# A nanobody against a bacterial four-helix bundle

The target was a bacterial four-helix bundle protein, possibly just one domain of the full molecule. Its binding site was mostly helical and rich in basic side chains, bringing together residues from the two ends of the chain.

Target sequence: MKTFRTFRLASKFYKLCRALPLKGTMRDQLLRAASSIALNLAEGRGKSSLKDQRRFFHIALGSLRECQAIFILEELEESPAYKVLDSLGAHLYRLIQNMQ

Starting nanobody: QVQLVESGGGLVQSGDSLRLSCTASGRIISSSDLGWYRQAPGKRRELVADIIIYDVIYYADSVKGRFTISRDNTKDTVYLQMNSLKPEDTAVYYCNAYRVGTNADYWGKGTQVTVSS

The predicted pose of the binder on its target:
Amino acid sequence: MKTFRTFRLASKFYKLCRALPLKGTMRDQLLRAASSIALNLAEGRGKSSLKDQRRFFHIALGSLRECQAIFILEELEESPAYKVLDSLGAHLYRLIQNMQ
Amino acid sequence: QVQLVESGGGLVQSGDSLRLSCTASGRIISSSDLGWYRQAPGKRRELVADIIIYDVIYYADSVKGRFTISRDNTKDTVYLQMNSLKPEDTAVYYCNAYRVGTNADYWGKGTQVTVSS
């Protein structure tokens, strides 16, 4: 896990999300989606088959898109967390492309 | 075309220090993930250290506390300070830059580091 750059970025993103001034249902939804990125990266990394790895990485991508939508809805696109999310998306996309 | 050029390798004795430099021909260092990899004869290339964008830093367990990665955006250069060198650090060291926005991946040609006992 220490050498897995995409996971390290997902971890940083989650920590930044915890510090955001969000409340209530939207905060809960963001933290669930943010943790889902990291957890699905970890589970996919542990699979022996490329098909299983790709499936979990695509689930992570779906959660990443959910986070992006929440940031747009909450007008948080200028936050440091959003910049990390953008970089995380680029790394996840590269990870998936390298498996095709 | 962006090129990465490593320098600072050489032959040293156990316990010595070396500083590797990697200079980019374009202004890419501030917007890139930067890393140092190494490959010893007969072994797979391994990640030694990296700085992922927004200062997320990693070191391989074998080099923690001895090696330091850093960058200087004004000189378009990334460094690897290698202290307390051991014979097992002997390898070709490669610089890597990945530009997140362009999905572009660049590698240097490598610089030899040899540590004698």
């Amino acid at each position: 896990m220490k050498t897995f750059r995409t996971f390290r970025l997902a971890s940083k993103f989650y920590k930044l999300c915890r510090a955001l001034p969000l409340k209530g249902t939207m905060r809960d939804q963001l933290l669930r989606a943010a943790s889902s990125i990291a957890l699905n990266l970890a589970e996919g990394r542990g699979k022996s088959s490329l098909k299983d790895q790709r499936r979990f990485f695509h689930i992570a991508l779906g959660s990443l898109r959910e986070c992006q939508a929440i940031f747009i809805l909450e007008e948080l696109e200028e936050s440091p967390a959003y910049k990390v999310l953008d970089s995380l998306g680029a790394h996840l996309y590269r990870l998936i492309q390298n498996m095709q | 075309q962006v090129q990465l050029v490593e320098s600072g390798g050489g032959l040293v004795q156990s316990g010595d220090s070396l500083r590797l430099s990697c200079t980019a021909s374009g202004r890419i260092i501030s917007s890139s993930d930067l890393g140092w990899y190494r490959q010893a004869p007969g072994k797979r290339r391994e990640l030694v250290a990296d700085i992922i964008i927004y200062d997320v830093i990693y070191y391989a367990d074998s080099v923690k506390g001895r090696f330091t990665i850093s960058r200087d955006n004004t000189k378009d250069t990334v460094y690897l300070q290698m202290n307390s060198l051991k014979p097992e650090d002997t390898a070709v060291y490669y610089c890597n830059a990945y530009r997140v926005g362009t999905n572009a991946d660049y590698w240097g040609k490598g610089t030899q580091v040899t540590v004698s006992s």

Numbering is sequential along each chain and follows no antibody scheme. The structures were computed, and each substitution's effect was inferred from a predicted rating of the interface, not measured.

The target's N-terminal side presented Lys2 and Thr3 in a loop, then Arg5, Arg8, Leu9 and Lys12 on a helix. Its C-terminal side presented a helical surface from Val84 to Asn98. The nanobody laid CDR2 mainly over the first region, with its Asp50 paired to Arg5 and Arg8, while CDR1 and CDR3 reached the second. Each step made a single substitution in the parent sequence, the best design up to then, and was compared with it.

## CDR2 between the helices

Step 1 changed isoleucine 53 to leucine in CDR2, and predicted affinity was higher. Both side chains only grazed the target's Leu9 and Ser87. The new contacts appeared nearby, where the nanobody's Tyr54 settled against Ser87 and its Val56 against Leu9. Moving the branch point away from the backbone may have let the loop seat better. Leu53 was carried forward.

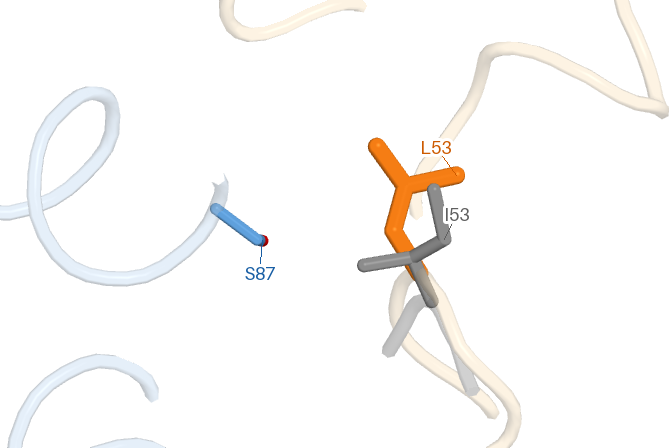
Isoleucine 53 to leucine near the target's Ser87, with the old side chain gray, the new one orange and target residues blue. In every panel, a dashed line is a polar contact in that particular model; some don't hold up in repeat predictions, and the text doesn't count them.

## CDR3 along the C-terminal helix

In step 2, asparagine 103 to phenylalanine in CDR3 was computed to be strongly unfavorable. Asn103 had rested against the target's Arg94, whereas the variant had no reliable binding pose. An aromatic ring can stack on arginine, but this one may have been too bulky or too nonpolar for its surroundings.

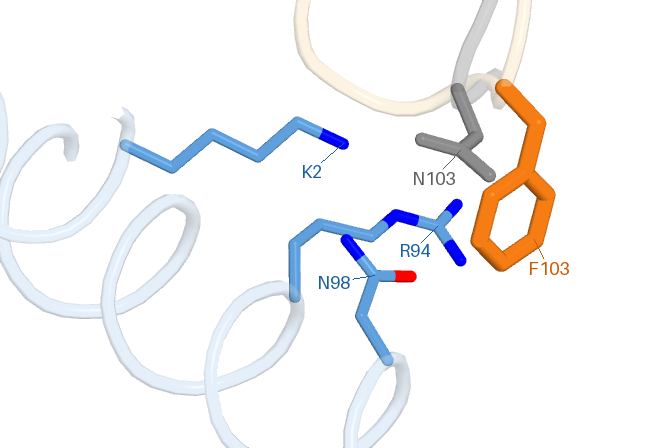
Asparagine 103 to phenylalanine, overlaid on the parent pose, with the target's Lys2, Arg94 and Asn98.

Step 3 took valine 100 to aspartate, also in CDR3, and computed binding went down sharply. Val100 had packed against the target's Ala90, His91 and Arg94, and its backbone hydrogen-bonded to Arg94. The aspartate variant could not be placed with confidence. Even beside an arginine, shielding a carboxylate from water was probably costly.

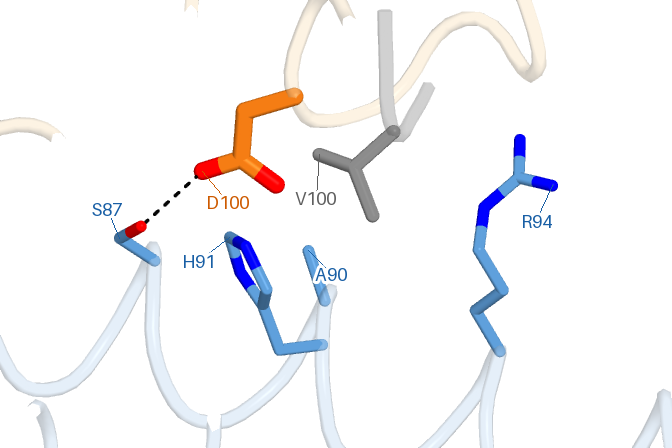
Valine 100 to aspartate beside the target's Ala90, His91 and Arg94.

Asparagine 103 to serine, in step 4, was far inferior by the score. No dependable pose remained to replace the asparagine's contact with the target's Arg94. Serine is small and polar, so excess bulk could not be the whole problem at this position; the amide's reach or shape may have mattered.

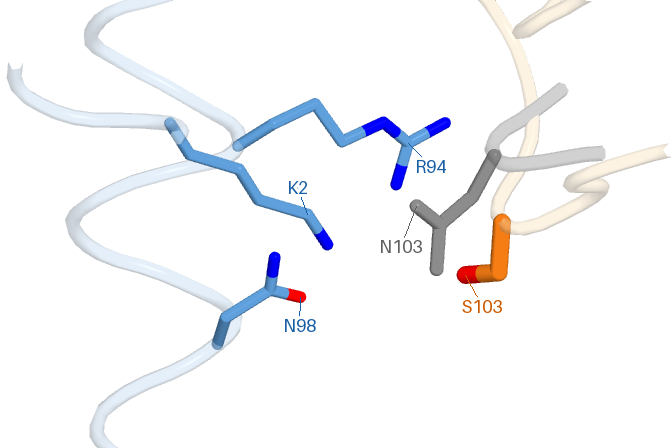
Asparagine 103 to serine, overlaid on the parent pose, near the target's Arg94 and Asn98.

With valine 100 to glutamate in step 5, predicted affinity was much lower. The longer acid might have reached the tip of the target's Arg94, but the docking became uncertain. Like aspartate, it put a charge where valine had offered compact hydrocarbon to Ala90 and His91.

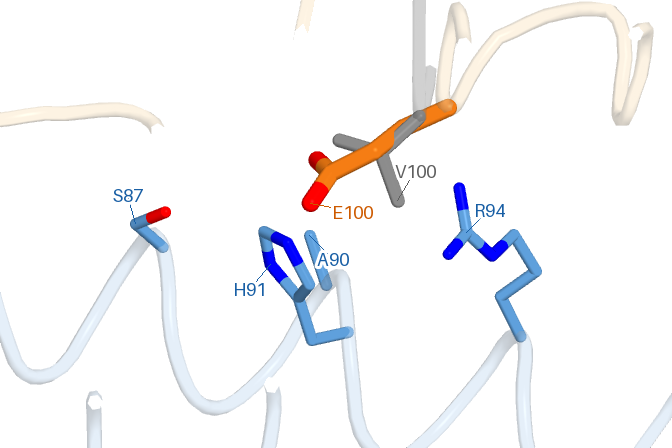
Valine 100 to glutamate with the target's Ala90, His91 and Arg94.

Step 6, valine 100 to glutamine, was computed to be highly unfavorable. A neutral amide gave no more settled a complex than the acids had, so negative charge alone did not explain the losses. The target's Ala90 and His91 patch seemed to prefer a nonpolar partner.

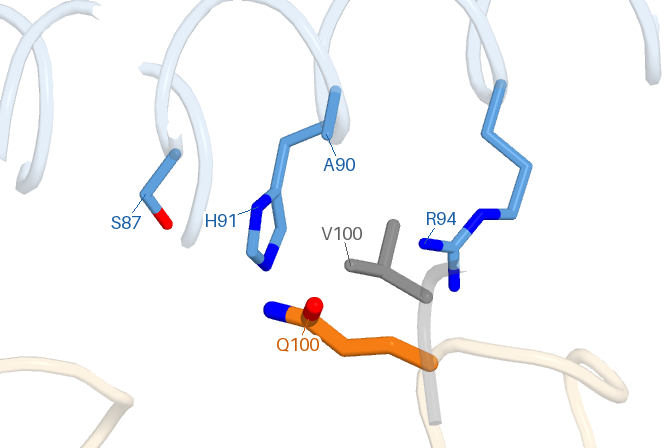
Valine 100 to glutamine facing the target's Ala90, His91 and Arg94.

## The CDR2 tip and its neighboring loops

Step 7 changed tyrosine 54 to serine at the tip of CDR2, and computed binding fell steeply. The tyrosine had lain against the target's Lys83 and Ser87, and without it no convincing pose emerged. Serine kept a hydroxyl but gave up the broad ring, which can cover the hydrocarbon stem of a lysine.

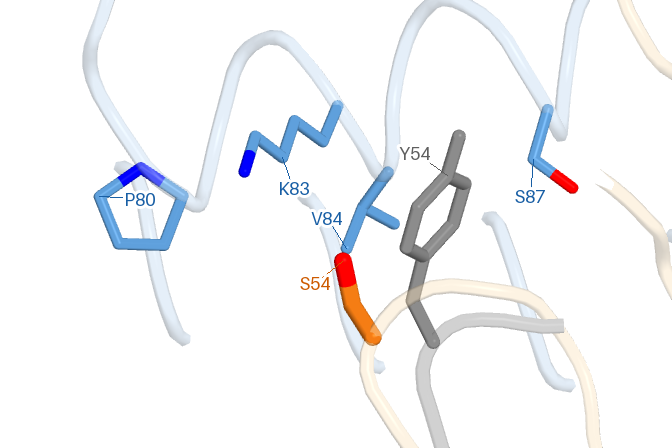
Tyrosine 54 to serine near the target's Lys83, Val84 and Ser87.

Tyrosine 54 to leucine, in step 8, was inferior by the score. The loss was smaller than with serine, although this pose was also unreliable. Hydrophobic bulk may have replaced part of what the ring offered the target's Lys83 and Ser87.

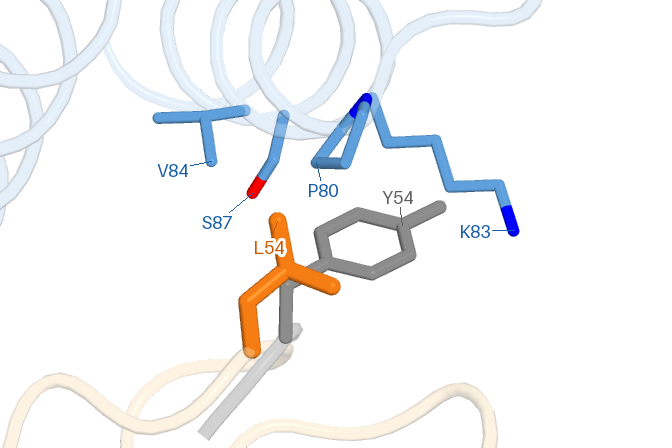
Tyrosine 54 to leucine near the target's Lys83, Val84 and Ser87.

In step 9, aspartate 33 to glycine in CDR1 left predicted affinity far lower. Asp33 had linked both sides of the target site, through a salt bridge to Arg5 and a hydrogen bond to His91. Glycine has no side chain to make either, which plausibly explained why the complex lost its defined arrangement.

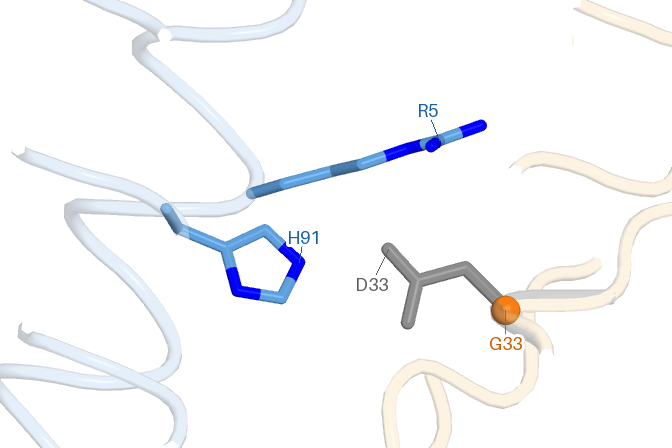
Aspartate 33 to glycine, overlaid on the parent pose, with the target's Arg5 and His91.

Step 10 substituted asparagine 103 to leucine in CDR3, and computed binding dropped heavily. Where asparagine had leaned on the target's Arg94, the variant gave no trustworthy pose. Leucine is similar in size and branching, which pointed to a role for the polar amide itself.

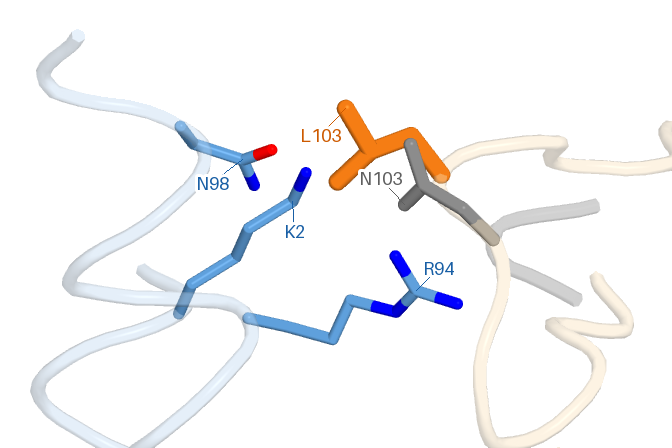
Asparagine 103 to leucine, overlaid on the parent pose, near the target's Arg94 and Asn98.

Tyrosine 54 to asparagine, in step 11, was computed to be very unfavorable. With the ring gone from the target's Lys83 and Ser87, the placement was again doubtful. Both small polar replacements had fared worse than leucine, suggesting that this CDR2 position supplied mainly packing surface.

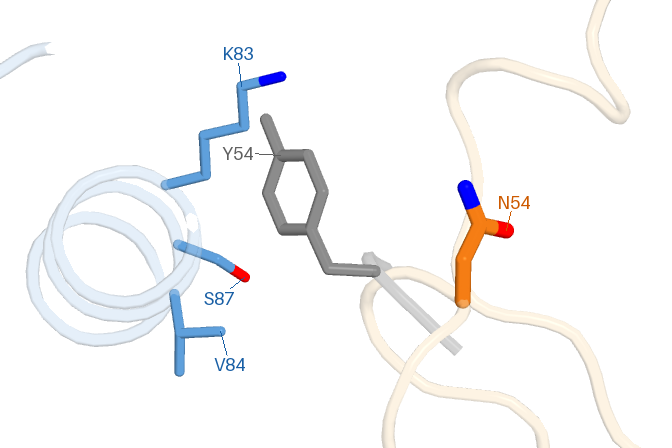
Tyrosine 54 to asparagine, overlaid on the parent pose, by the target's Lys83, Val84 and Ser87.

## Around the target's Arg5 and Arg8

Step 12 changed tyrosine 58 to isoleucine in CDR2, and predicted affinity was lower. In the parent sequence, Tyr58 packed against the target's Phe4 and Arg8; the variant had no secure pose. A flat ring suits both an aromatic and a guanidinium neighbor, and branched isoleucine probably matched them less well.

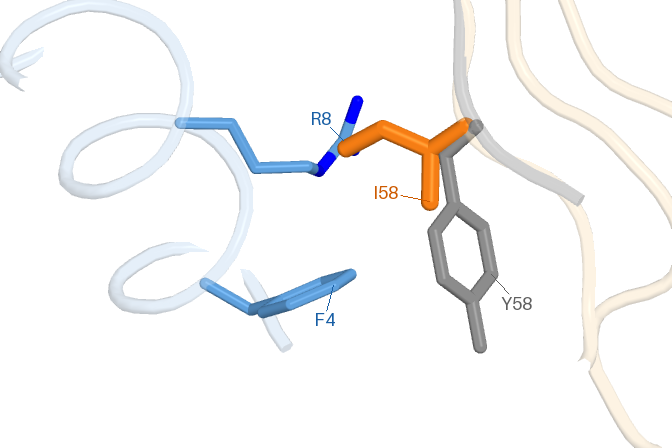
Tyrosine 58 to isoleucine, overlaid on the parent pose, with the target's Phe4 and Arg8.

In step 13, tyrosine 98 to phenylalanine in CDR3 was greatly inferior by the score. Tyr98 had only brushed the target's Lys2, Arg5 and Arg94, yet removing its hydroxyl left the binding mode unresolved. Such light contacts did not explain so large a loss.

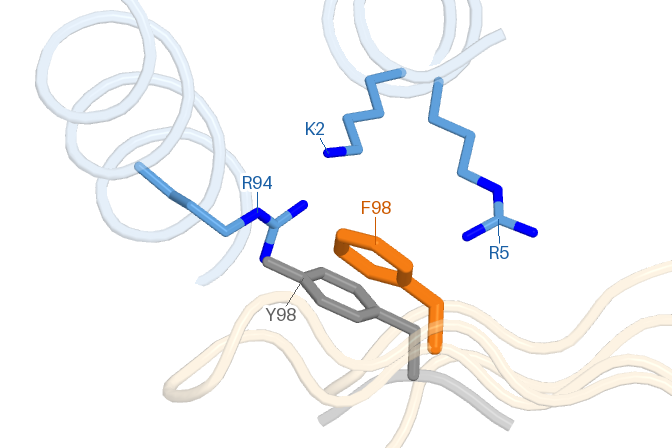
Tyrosine 98 to phenylalanine among the target's Lys2, Arg5 and Arg94.

With isoleucine 52 to valine in CDR2, step 14 sent computed binding up. Valine packed on the target's Arg5 and Leu9, just as isoleucine had, so the contacts did not reveal the reason. Losing one carbon may have eased a tight fit while preserving the nonpolar surface. Val52 joined Leu53 in the parent sequence.

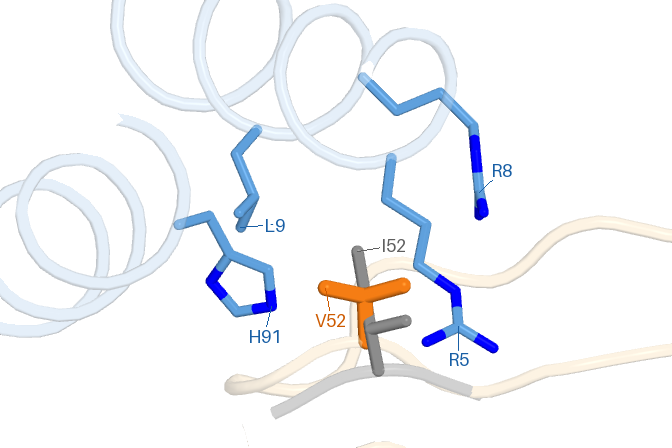
Isoleucine 52 to valine with the target's Arg5, Arg8, Leu9 and His91.

Step 15, isoleucine 57 to tryptophan in CDR2, gave much lower predicted affinity. Ile57 had made only glancing contact with the target's Arg8, and the variant could not be docked reliably. The large indole may have disturbed the loop, though that one contact offered little evidence.

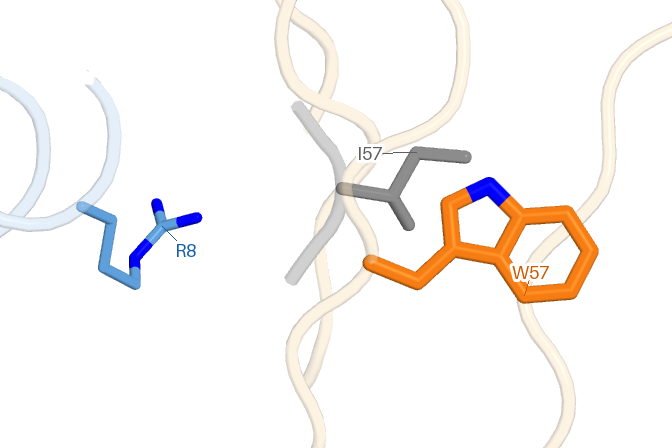
Isoleucine 57 to tryptophan near the target's Arg8.

## CDR3 beside the target's Arg94

In step 16, glycine 101 to arginine in CDR3 was computed to be favorable. Glycine had contributed only a backbone hydrogen bond to the target's Arg94. Arginine kept that bond, packed against Ala90 and formed a salt bridge with Asp86. A positive charge could evidently suit this basic site when it reached an acidic partner. Arg101 was retained.

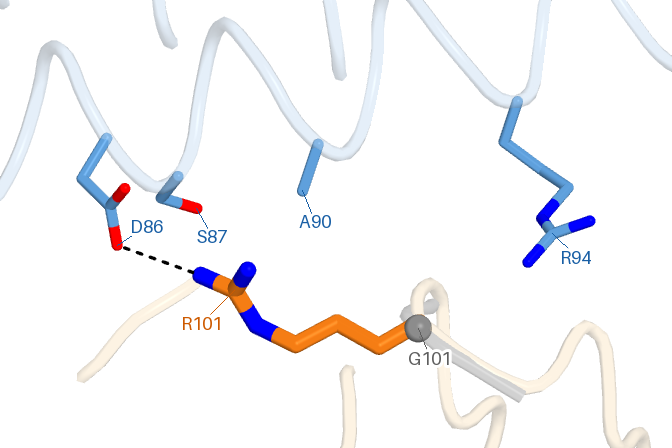
Glycine 101 to arginine with the target's Asp86, Ala90 and Arg94.

Step 17 tried asparagine 103 to leucine in the updated parent sequence, and it was far inferior by the score. This time a pose held, with leucine against the target's Arg94 as asparagine had been. The contact alone therefore did not explain the difference, which again suggested a need for the amide.

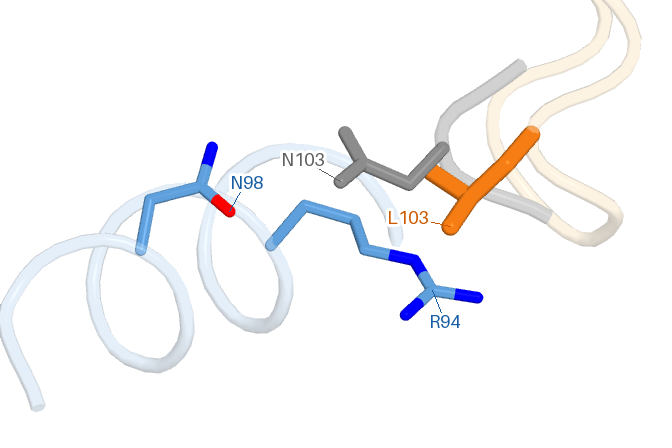
Asparagine 103 to leucine beside the target's Arg94 and Asn98.

## CDR1 between the target's Arg5 and His91

Aspartate 33 to tryptophan, in step 18, drove computed binding far down. Asp33 had packed and paired with the target's Arg5 while hydrogen-bonding to His91, and no credible pose survived the substitution. Tryptophan removed the charge and probably crowded this polar junction.

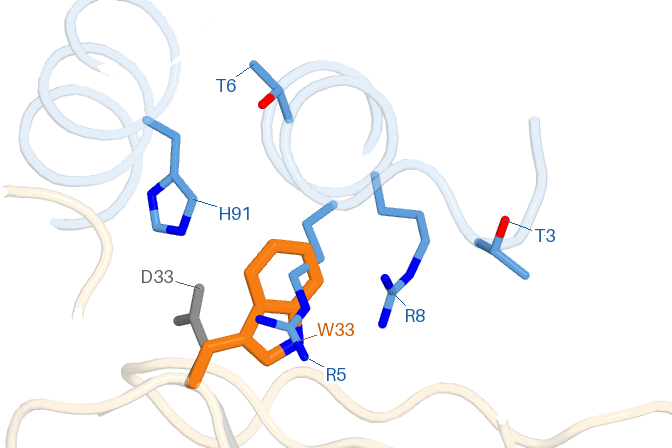
Aspartate 33 to tryptophan, overlaid on the parent pose, with the target's Arg5, Arg8 and His91.

Step 19 changed aspartate 33 to glutamate, and predicted affinity was lower. Glutamate preserved the interactions with the target's Arg5 and His91 and even added packing on His91. Keeping the carboxylate likely made this loss milder than those with glycine or tryptophan, but the extra methylene may have strained the geometry.

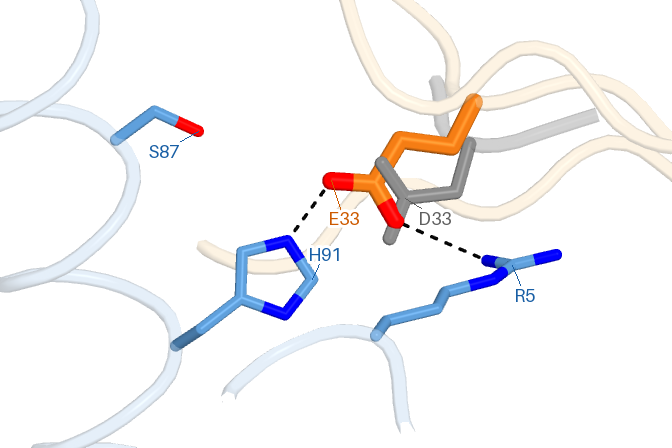
Aspartate 33 to glutamate with the target's Arg5, Ser87 and His91.

## The whole interface

The best design came from step 16 and carried isoleucine 52 to valine, isoleucine 53 to leucine and glycine 101 to arginine. It was far superior to the starting nanobody by the score, although its predicted interface was only moderately confident.

Final nanobody: QVQLVESGGGLVQSGDSLRLSCTASGRIISSSDLGWYRQAPGKRRELVADIVLYDVIYYADSVKGRFTISRDNTKDTVYLQMNSLKPEDTAVYYCNAYRVRTNADYWGKGTQVTVSS

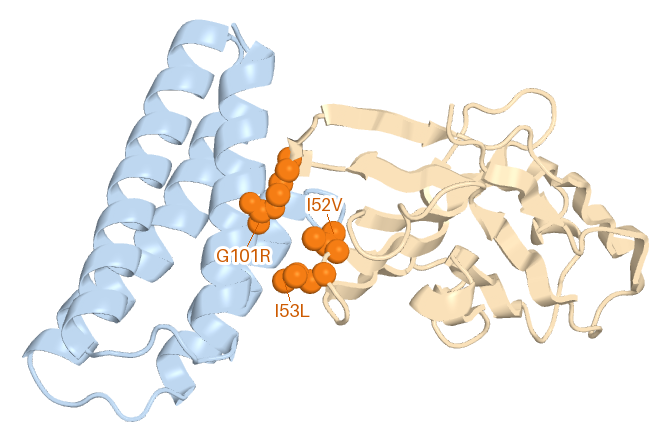
The final complex, with the target pale blue, the nanobody pale orange and the side chains that differ from the start as orange spheres.

The predictions favored acids facing the target's N-terminal bases. The nanobody's Asp33, best kept short, joined Arg5 to His91. Its Asp50 paired with Arg5 and Arg8, Asp55 with Lys12, and Asp61 with Lys2, though these three acids were never varied.

Between the helices, the models favored modest aliphatic side chains: Val52 against the target's Arg5 and Leu9, and Leu53, which in the final complex packed on Leu9, Val84 and Ser87. Tyrosine was preferred at nanobody positions 54, 58 and 98, although only Tyr58 was among the final model's main contacts, against the target's Lys2, Thr3 and Arg8.

Along the target's C-terminal helix, the predictions favored nonpolar Val100 over Ala90 and His91, Arg101 reaching Asp86, and the amide of Asn103 beside Arg94. They argued against polar or acidic groups at nanobody position 100, replacing Asn103, removing the tyrosine rings or the Tyr98 hydroxyl, and tryptophan at 33 or 57.